The binder covers a patch of strands and neighbouring loops on a minor capsid protein from Micrococcaceae, a surface that mixes methionines and aromatic rings with polar and acidic side chains. Every structure and outcome here is computed, with no assay behind it.

Target sequence: MPVTVGASSTARDLLTGLARMIADSGIGVYRLTGGYAPNETAIVFKSMPSAPDRAIVLTAVPMTDQVMIPMGMVLVQARCRGVAGDPLDVDDLGDAVFDLLHGLKDQTFGSVHIIQCLRNSSVPMGQDASRRWERVDHFYIDLDYAPTTNRPDGGWD

Starting binder: SFRKGKSKDEIRKIVRDAFMKLMNILKEEFLAKNPGASPDERAAVEVALMDDAKQVPKEKLKDELRKFLREEFGLSDEEIEEVVKLLMRIFGLD

Binder helix 1 runs from target Trp156, past Asp144 and Asp142, to Tyr140. Helix 2 lies over target Met125, His138 and Met63, and helix 4 meets the loop bearing target Gln66 and Ile69. Each mutant is built on and compared with the template, the best design so far.

## Mutant 1: positions 16, 43, 46

What threonine in place of Arg16, lysine in place of Ala43 and phenylalanine in place of Glu46 produce is much weaker predicted binding. No reliable complex emerges. In the template, Arg16 pairs with target Asp142, Ala43 sits against target Met125, and Glu46 hydrogen-bonds to target Asn120 and Ser121. Lost polar bonds or added bulk could be responsible.

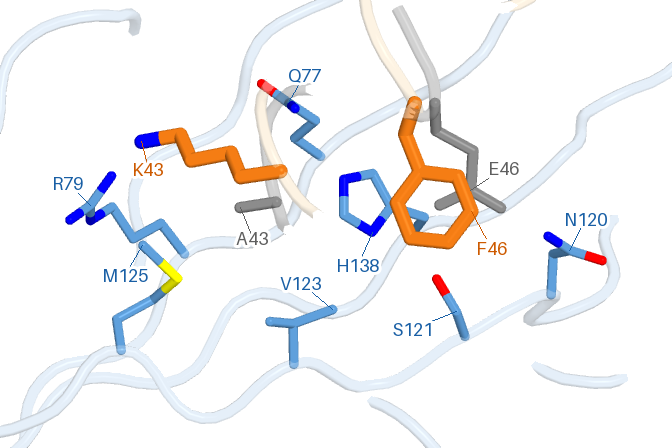
Phenylalanine in place of Glu46 and lysine in place of Ala43 near target Asn120, Met125 and His138, with old side chains gray, new ones orange and target residues blue. These views use one predicted model apiece and draw its polar contacts as dashes; only those that persist from model to model count as bonds in the text.

## Mutant 2: positions 3, 40, 90

With tryptophan in place of Arg3, isoleucine in place of Asp40 and threonine in place of Ile90, interaction is predicted to be strongly disfavoured. Ile40 gains packing on target Met125, but Trp3 loses arginine's hydrogen bond to the target Met68 backbone. The smaller, more polar Thr90 only grazes target Gln66, where isoleucine packs.

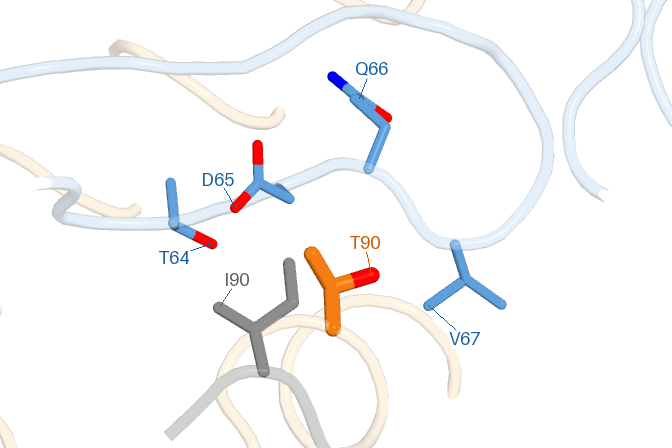
Threonine in place of Ile90 near target Thr64 and Gln66, with the old binder overlaid on the new pose.

## Mutant 3: positions 12, 24, 47

Assuming the binder acquires lysine in place of Arg12 and serine in place of both Asn24 and Val47, the modelled complex is less stable. Arg12 bridges target Asp142 and Asp144 and rests on Ile115. Lys12 keeps the Asp144 bridge and shifts onto target Met71, perhaps because an amine spans less than a guanidinium group. Ser24 loses the hydrogen bond to target Asn120, and position 47 stays marginal.

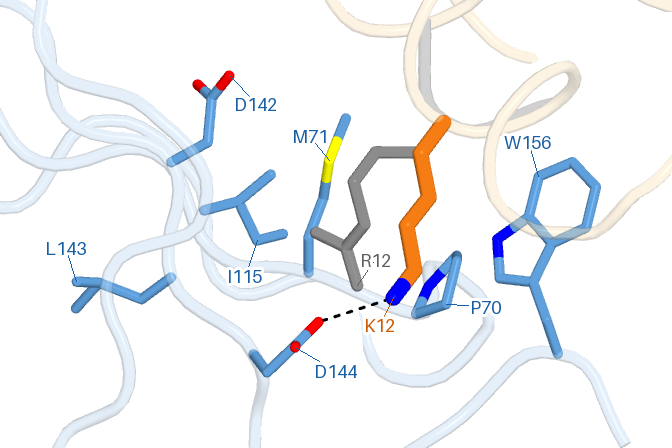
Lysine in place of Arg12 near target Met71, Asp142 and Asp144.

## Mutant 4: positions 8, 47, 90

Glutamine in place of Lys8, arginine in place of Val47 and valine in place of Ile90 produce much weaker predicted binding. Gln8 largely lets go of target Trp156, a ring suited to lysine's long, cationic chain, and binder Arg3 loses its backbone bond. Yet Arg47 reaches target Val61 and Gln77, and Val90 touches target Gln66 and Ile69, so contacts hardly explain so large a drop.

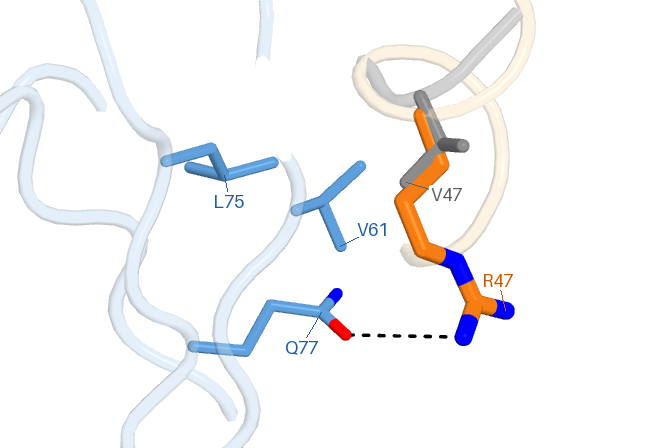
Arginine in place of Val47 near target Val61, Leu75 and Gln77.

## Mutant 5: positions 8, 12, 90

Under aspartate in place of Lys8, glutamate in place of Arg12 and phenylalanine in place of Ile90, modelled interaction is heavily disfavoured. The binder has no dependable placement. Reversing charge beside target Asp142 and Asp144 probably turns attraction into repulsion, though Asp8 by target Trp156 or the bulkier Phe90 may contribute.

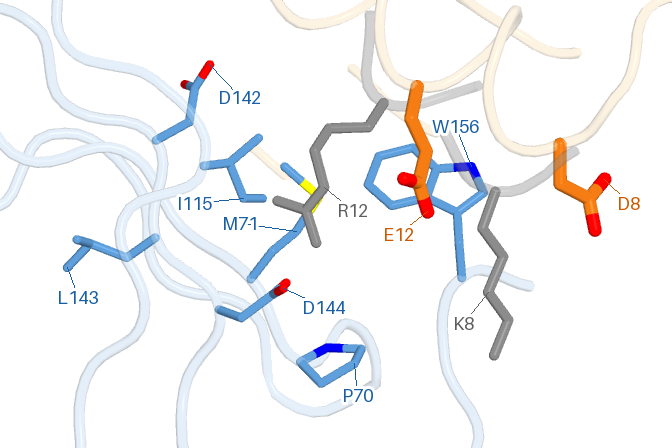
Glutamate in place of Arg12 and aspartate in place of Lys8 near target Asp142, Asp144 and Trp156.

## Mutant 6: positions 11, 16, 32

Given valine in place of Ile11, leucine in place of Arg16 and lysine in place of Ala32, the complex is predicted to be more stable. Leu16 trades the salt bridge with target Asp142 for nonpolar packing on Met73, Gln116 and Leu118, and binder Met20 also reaches target Leu118. This cluster may offset other losses, including position 11's hold on target Ile69 and Trp156. Lys32 makes no lasting contact. All three substitutions enter the template.

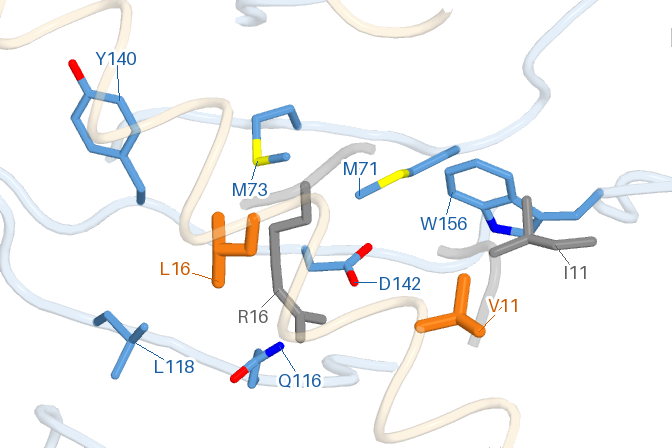
Leucine in place of Arg16 and valine in place of Ile11 near target Met73, Leu118 and Trp156.

## Mutant 7: positions 12, 39, 46

What valine in place of Arg12, glutamine in place of Pro39 and tryptophan in place of Glu46 yield is far weaker computed binding. The pose becomes uncertain. Valine cannot form arginine's salt bridges, tryptophan cannot reproduce glutamate's bonds to target Asn120, Ser121 and Tyr140, and the proline resting on target Met125 is gone.

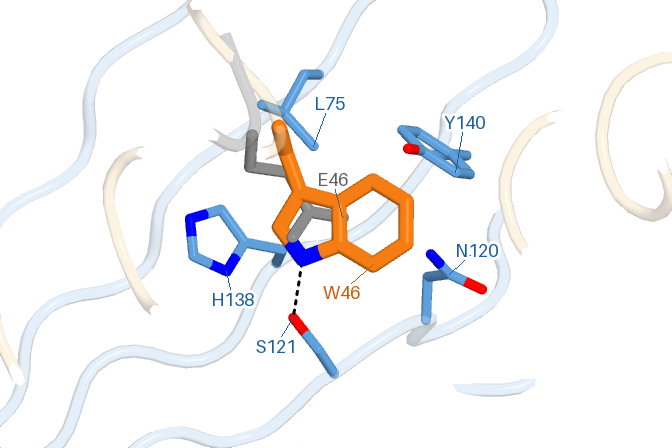
Tryptophan in place of Glu46 near target Asn120, His138 and Tyr140.

## Mutant 8: positions 15, 46, 89

With glutamate in place of Val15, arginine in place of Glu46 and glutamine in place of Arg89, interaction is expected to be strongly disfavoured. No trustworthy pose results. Glu15 would bring charge against nonpolar target Met71 and Trp156, while Arg46 replaces a hydrogen-bond acceptor with a donor. Position 89 bonds to target Gln66 through backbone, so its side chain may matter less.

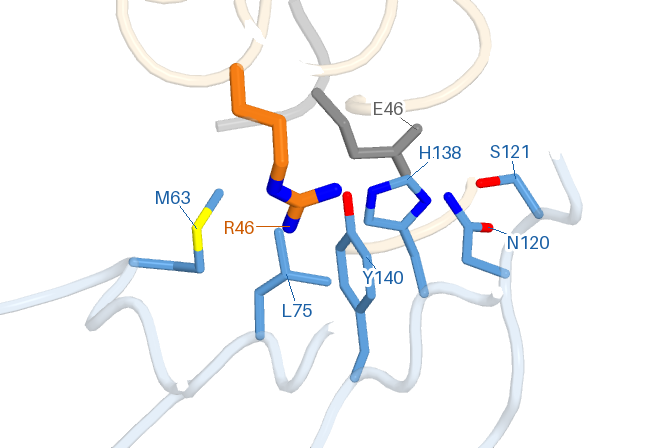
Arginine in place of Glu46 near target His138 and Tyr140, overlaid on the template's pose.

## Mutant 9: positions 16, 46, 50

If the binder takes glutamate in place of Leu16, glutamine in place of Glu46 and isoleucine in place of Met50, the predicted complex is far less stable. Its arrangement is unresolved. Glu16 would sit near acidic target Asp142, Gln46 keeps glutamate's shape without its charge, and branched Ile50 may fit target Met63 less well than flexible methionine.

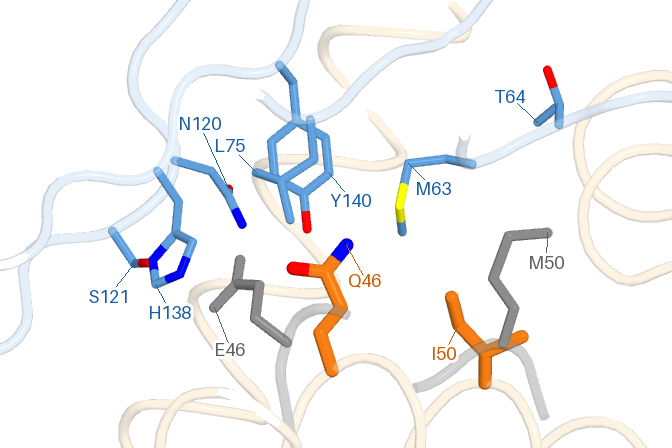
Glutamine in place of Glu46 and isoleucine in place of Met50 near target Met63 and Tyr140, overlaid on the template's pose.

## Mutant 10: positions 12, 19, 46

Glutamine in place of Arg12, tyrosine in place of Phe19 and arginine in place of Glu46 give much weaker modelled binding. The binder finds no settled position. Both charged anchors change, and Tyr19 would add a hydroxyl where phenylalanine nestles among target Met63, Met73 and Tyr140.

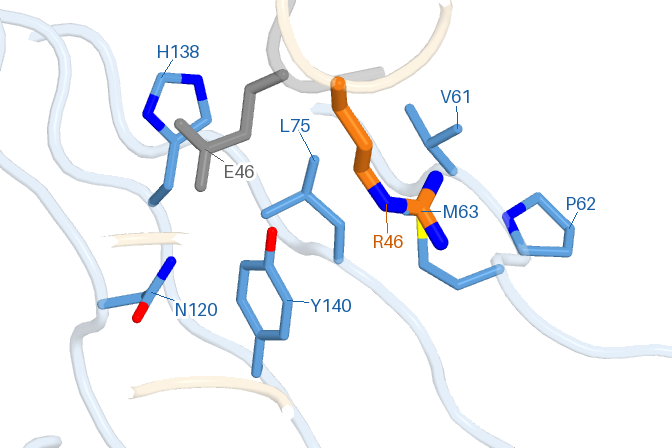
Arginine in place of Glu46 near target Met63, His138 and Tyr140, overlaid on the template's pose.

## Mutant 11: positions 12, 16, 40

Under glutamine in place of Arg12, isoleucine in place of Leu16 and methionine in place of Asp40, computed interaction is sharply disfavoured. No credible pose forms. Gln12 removes the charge facing the target aspartates, Ile16 branches closer to the helix than the leucine lying on target Met73, and Met40 alters the contact with target Met125.

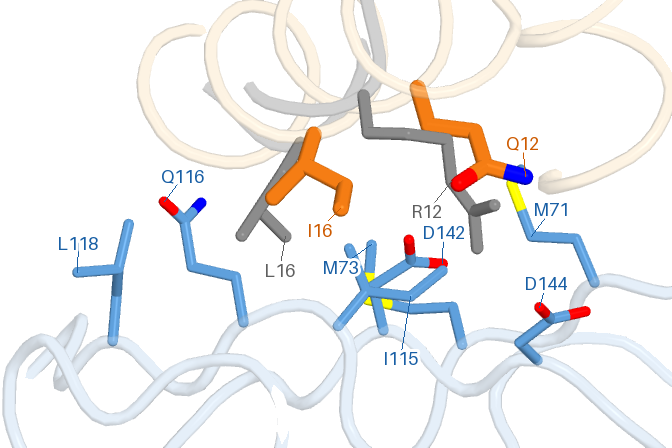
Glutamine in place of Arg12 and isoleucine in place of Leu16 near target Met73, Asp142 and Asp144.

## Mutant 12: positions 12, 13, 86

Assuming glutamine in place of Arg12, glutamate in place of Lys13 and isoleucine in place of Leu86, the complex is expected to be less stable. Gln12 replaces the salt bridges with a hydrogen bond to target Asp144. Glu13 gains a bridge to target Lys105, while Ile86 keeps target Trp156 but loses Ile69. Since a pose survives here, Gln12 alone probably does not explain its disappearance in mutants 10 and 11.

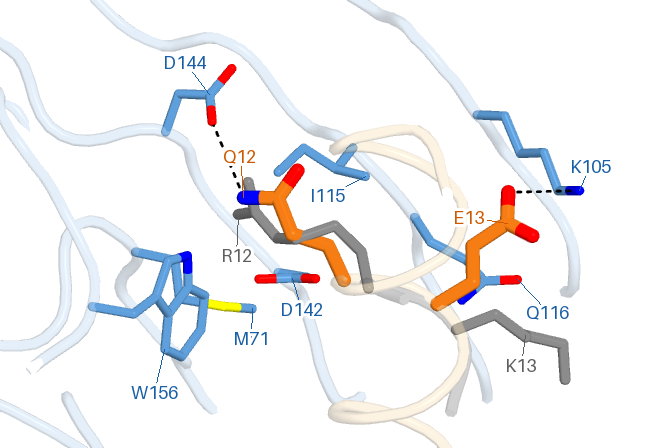
Glutamine in place of Arg12 and glutamate in place of Lys13 near target Lys105 and Asp144.

## Mutant 13: positions 2, 16, 28

What tryptophan in place of Phe2, arginine in place of Leu16 and aspartate in place of Glu28 produce is tighter predicted binding. The restored Arg16 gives up leucine's packing and takes over the bridge to target Asp142 from binder Arg12. Binder Lys8 and Val11 settle on target Trp156 and Pro70, respectively. Trp2 and Asp28 have no steady target contact, but may act indirectly, so arginine is not proven superior to leucine. This mutant becomes the template.

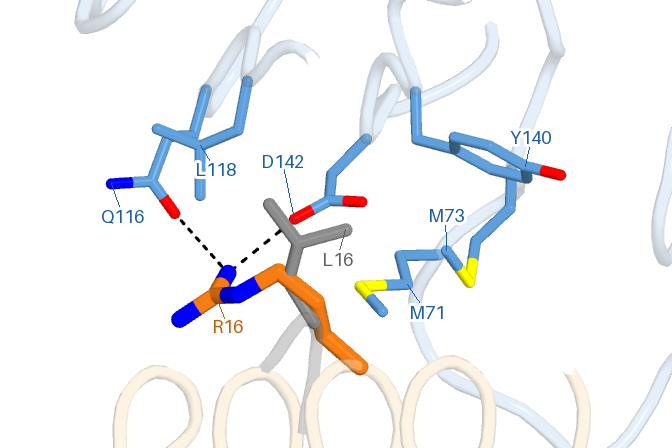
Arginine in place of Leu16 near target Met73, Leu118 and Asp142.

## Mutant 14: positions 44, 46, 55

With glycine in place of Ala44, aspartate in place of Glu46 and isoleucine in place of Gln55, interaction is predicted to be favoured. The shorter Asp46 keeps its charge, packing and hydrogen bond at target Tyr140, but drops the bonds to Asn120 and Ser121, which therefore seem dispensable. Gly44 and Ile55 stay off the interface, and the contacts do not explain the gain. All three substitutions carry forward.

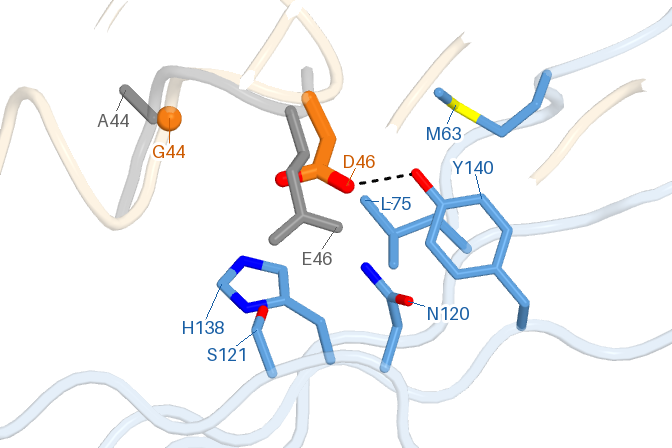
Aspartate in place of Glu46 and glycine in place of Ala44 near target Asn120, Ser121 and Tyr140.

## Mutant 15: positions 12, 27, 50

Should the binder acquire tyrosine in place of Arg12, asparagine in place of Lys27 and isoleucine in place of Met50, the modelled complex is much less stable. It lacks a well-defined pose. Tyrosine offers bulk but no charge for target Asp144, and Ile50 again changes the fit against target Met63. Lys27 only brushes the target, making its loss a less likely cause.

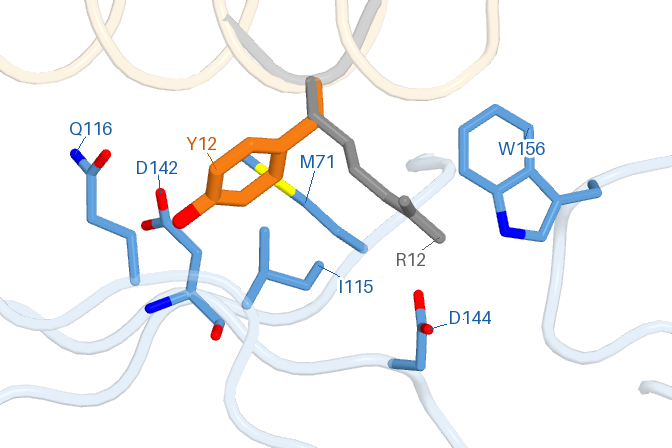
Tyrosine in place of Arg12 near target Ile115, Asp144 and Trp156, overlaid on the template's pose.

## Mutant 16: positions 20, 47, 90

Aspartate in place of Met20, isoleucine in place of Val47 and histidine in place of Ile90 produce far weaker predicted binding. Short, charged Asp20 abandons methionine's packing on target Asn120 and Tyr140, and binder Phe19 also loses that tyrosine. Ile47 retains target Val61, while His90 leaves target Ile69 and bonds to the Met63 backbone. New polar bonds apparently fail to repay the lost packing.

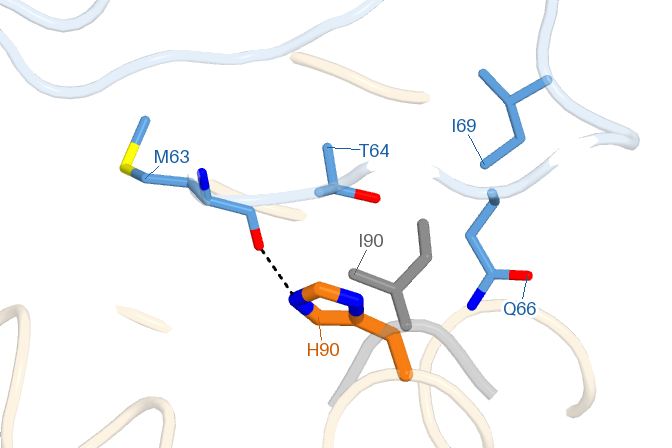
Histidine in place of Ile90 near target Met63, Gln66 and Ile69.

## The resulting design

Mutant 14 is the best overall, with a confidently modelled interface and far stronger predicted binding than the starting binder.

Final binder: SWRKGKSKDEVRKIVRDAFMKLMNILKDEFLKKNPGASPDERAGVDVALMDDAKIVPKEKLKDELRKFLREEFGLSDEEIEEVVKLLMRIFGLD

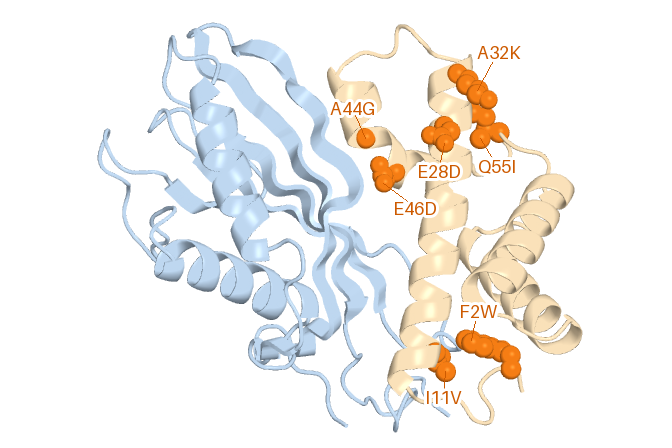
The whole final complex, with the target pale blue, the binder pale orange and side chains that differ from the start as orange spheres.

Because substitutions always come in groups, preferences at single positions are inferences. The predictions favour binder Arg12 facing target Asp144 and a carboxylate at binder position 46 facing target Tyr140, with aspartate in the best design. Binder position 16 accommodates either arginine, pairing with target Asp142, or leucine, covering target Met73 and Leu118.

Around these anchors, the models favour nonpolar packing: binder Val15 on target Met71, Phe19 and Met20 on target Tyr140, Met50 on target Met63, and Leu86 and Ile90 on target Ile69. They also retain binder Lys8 against target Trp156 and compact Pro39 and Ala43 against target Met125. On this evidence, avoid replacing Arg12, removing the acid at position 46, placing acids at binder positions 12 or 16, or putting charge into the nonpolar contacts at 15 and 20.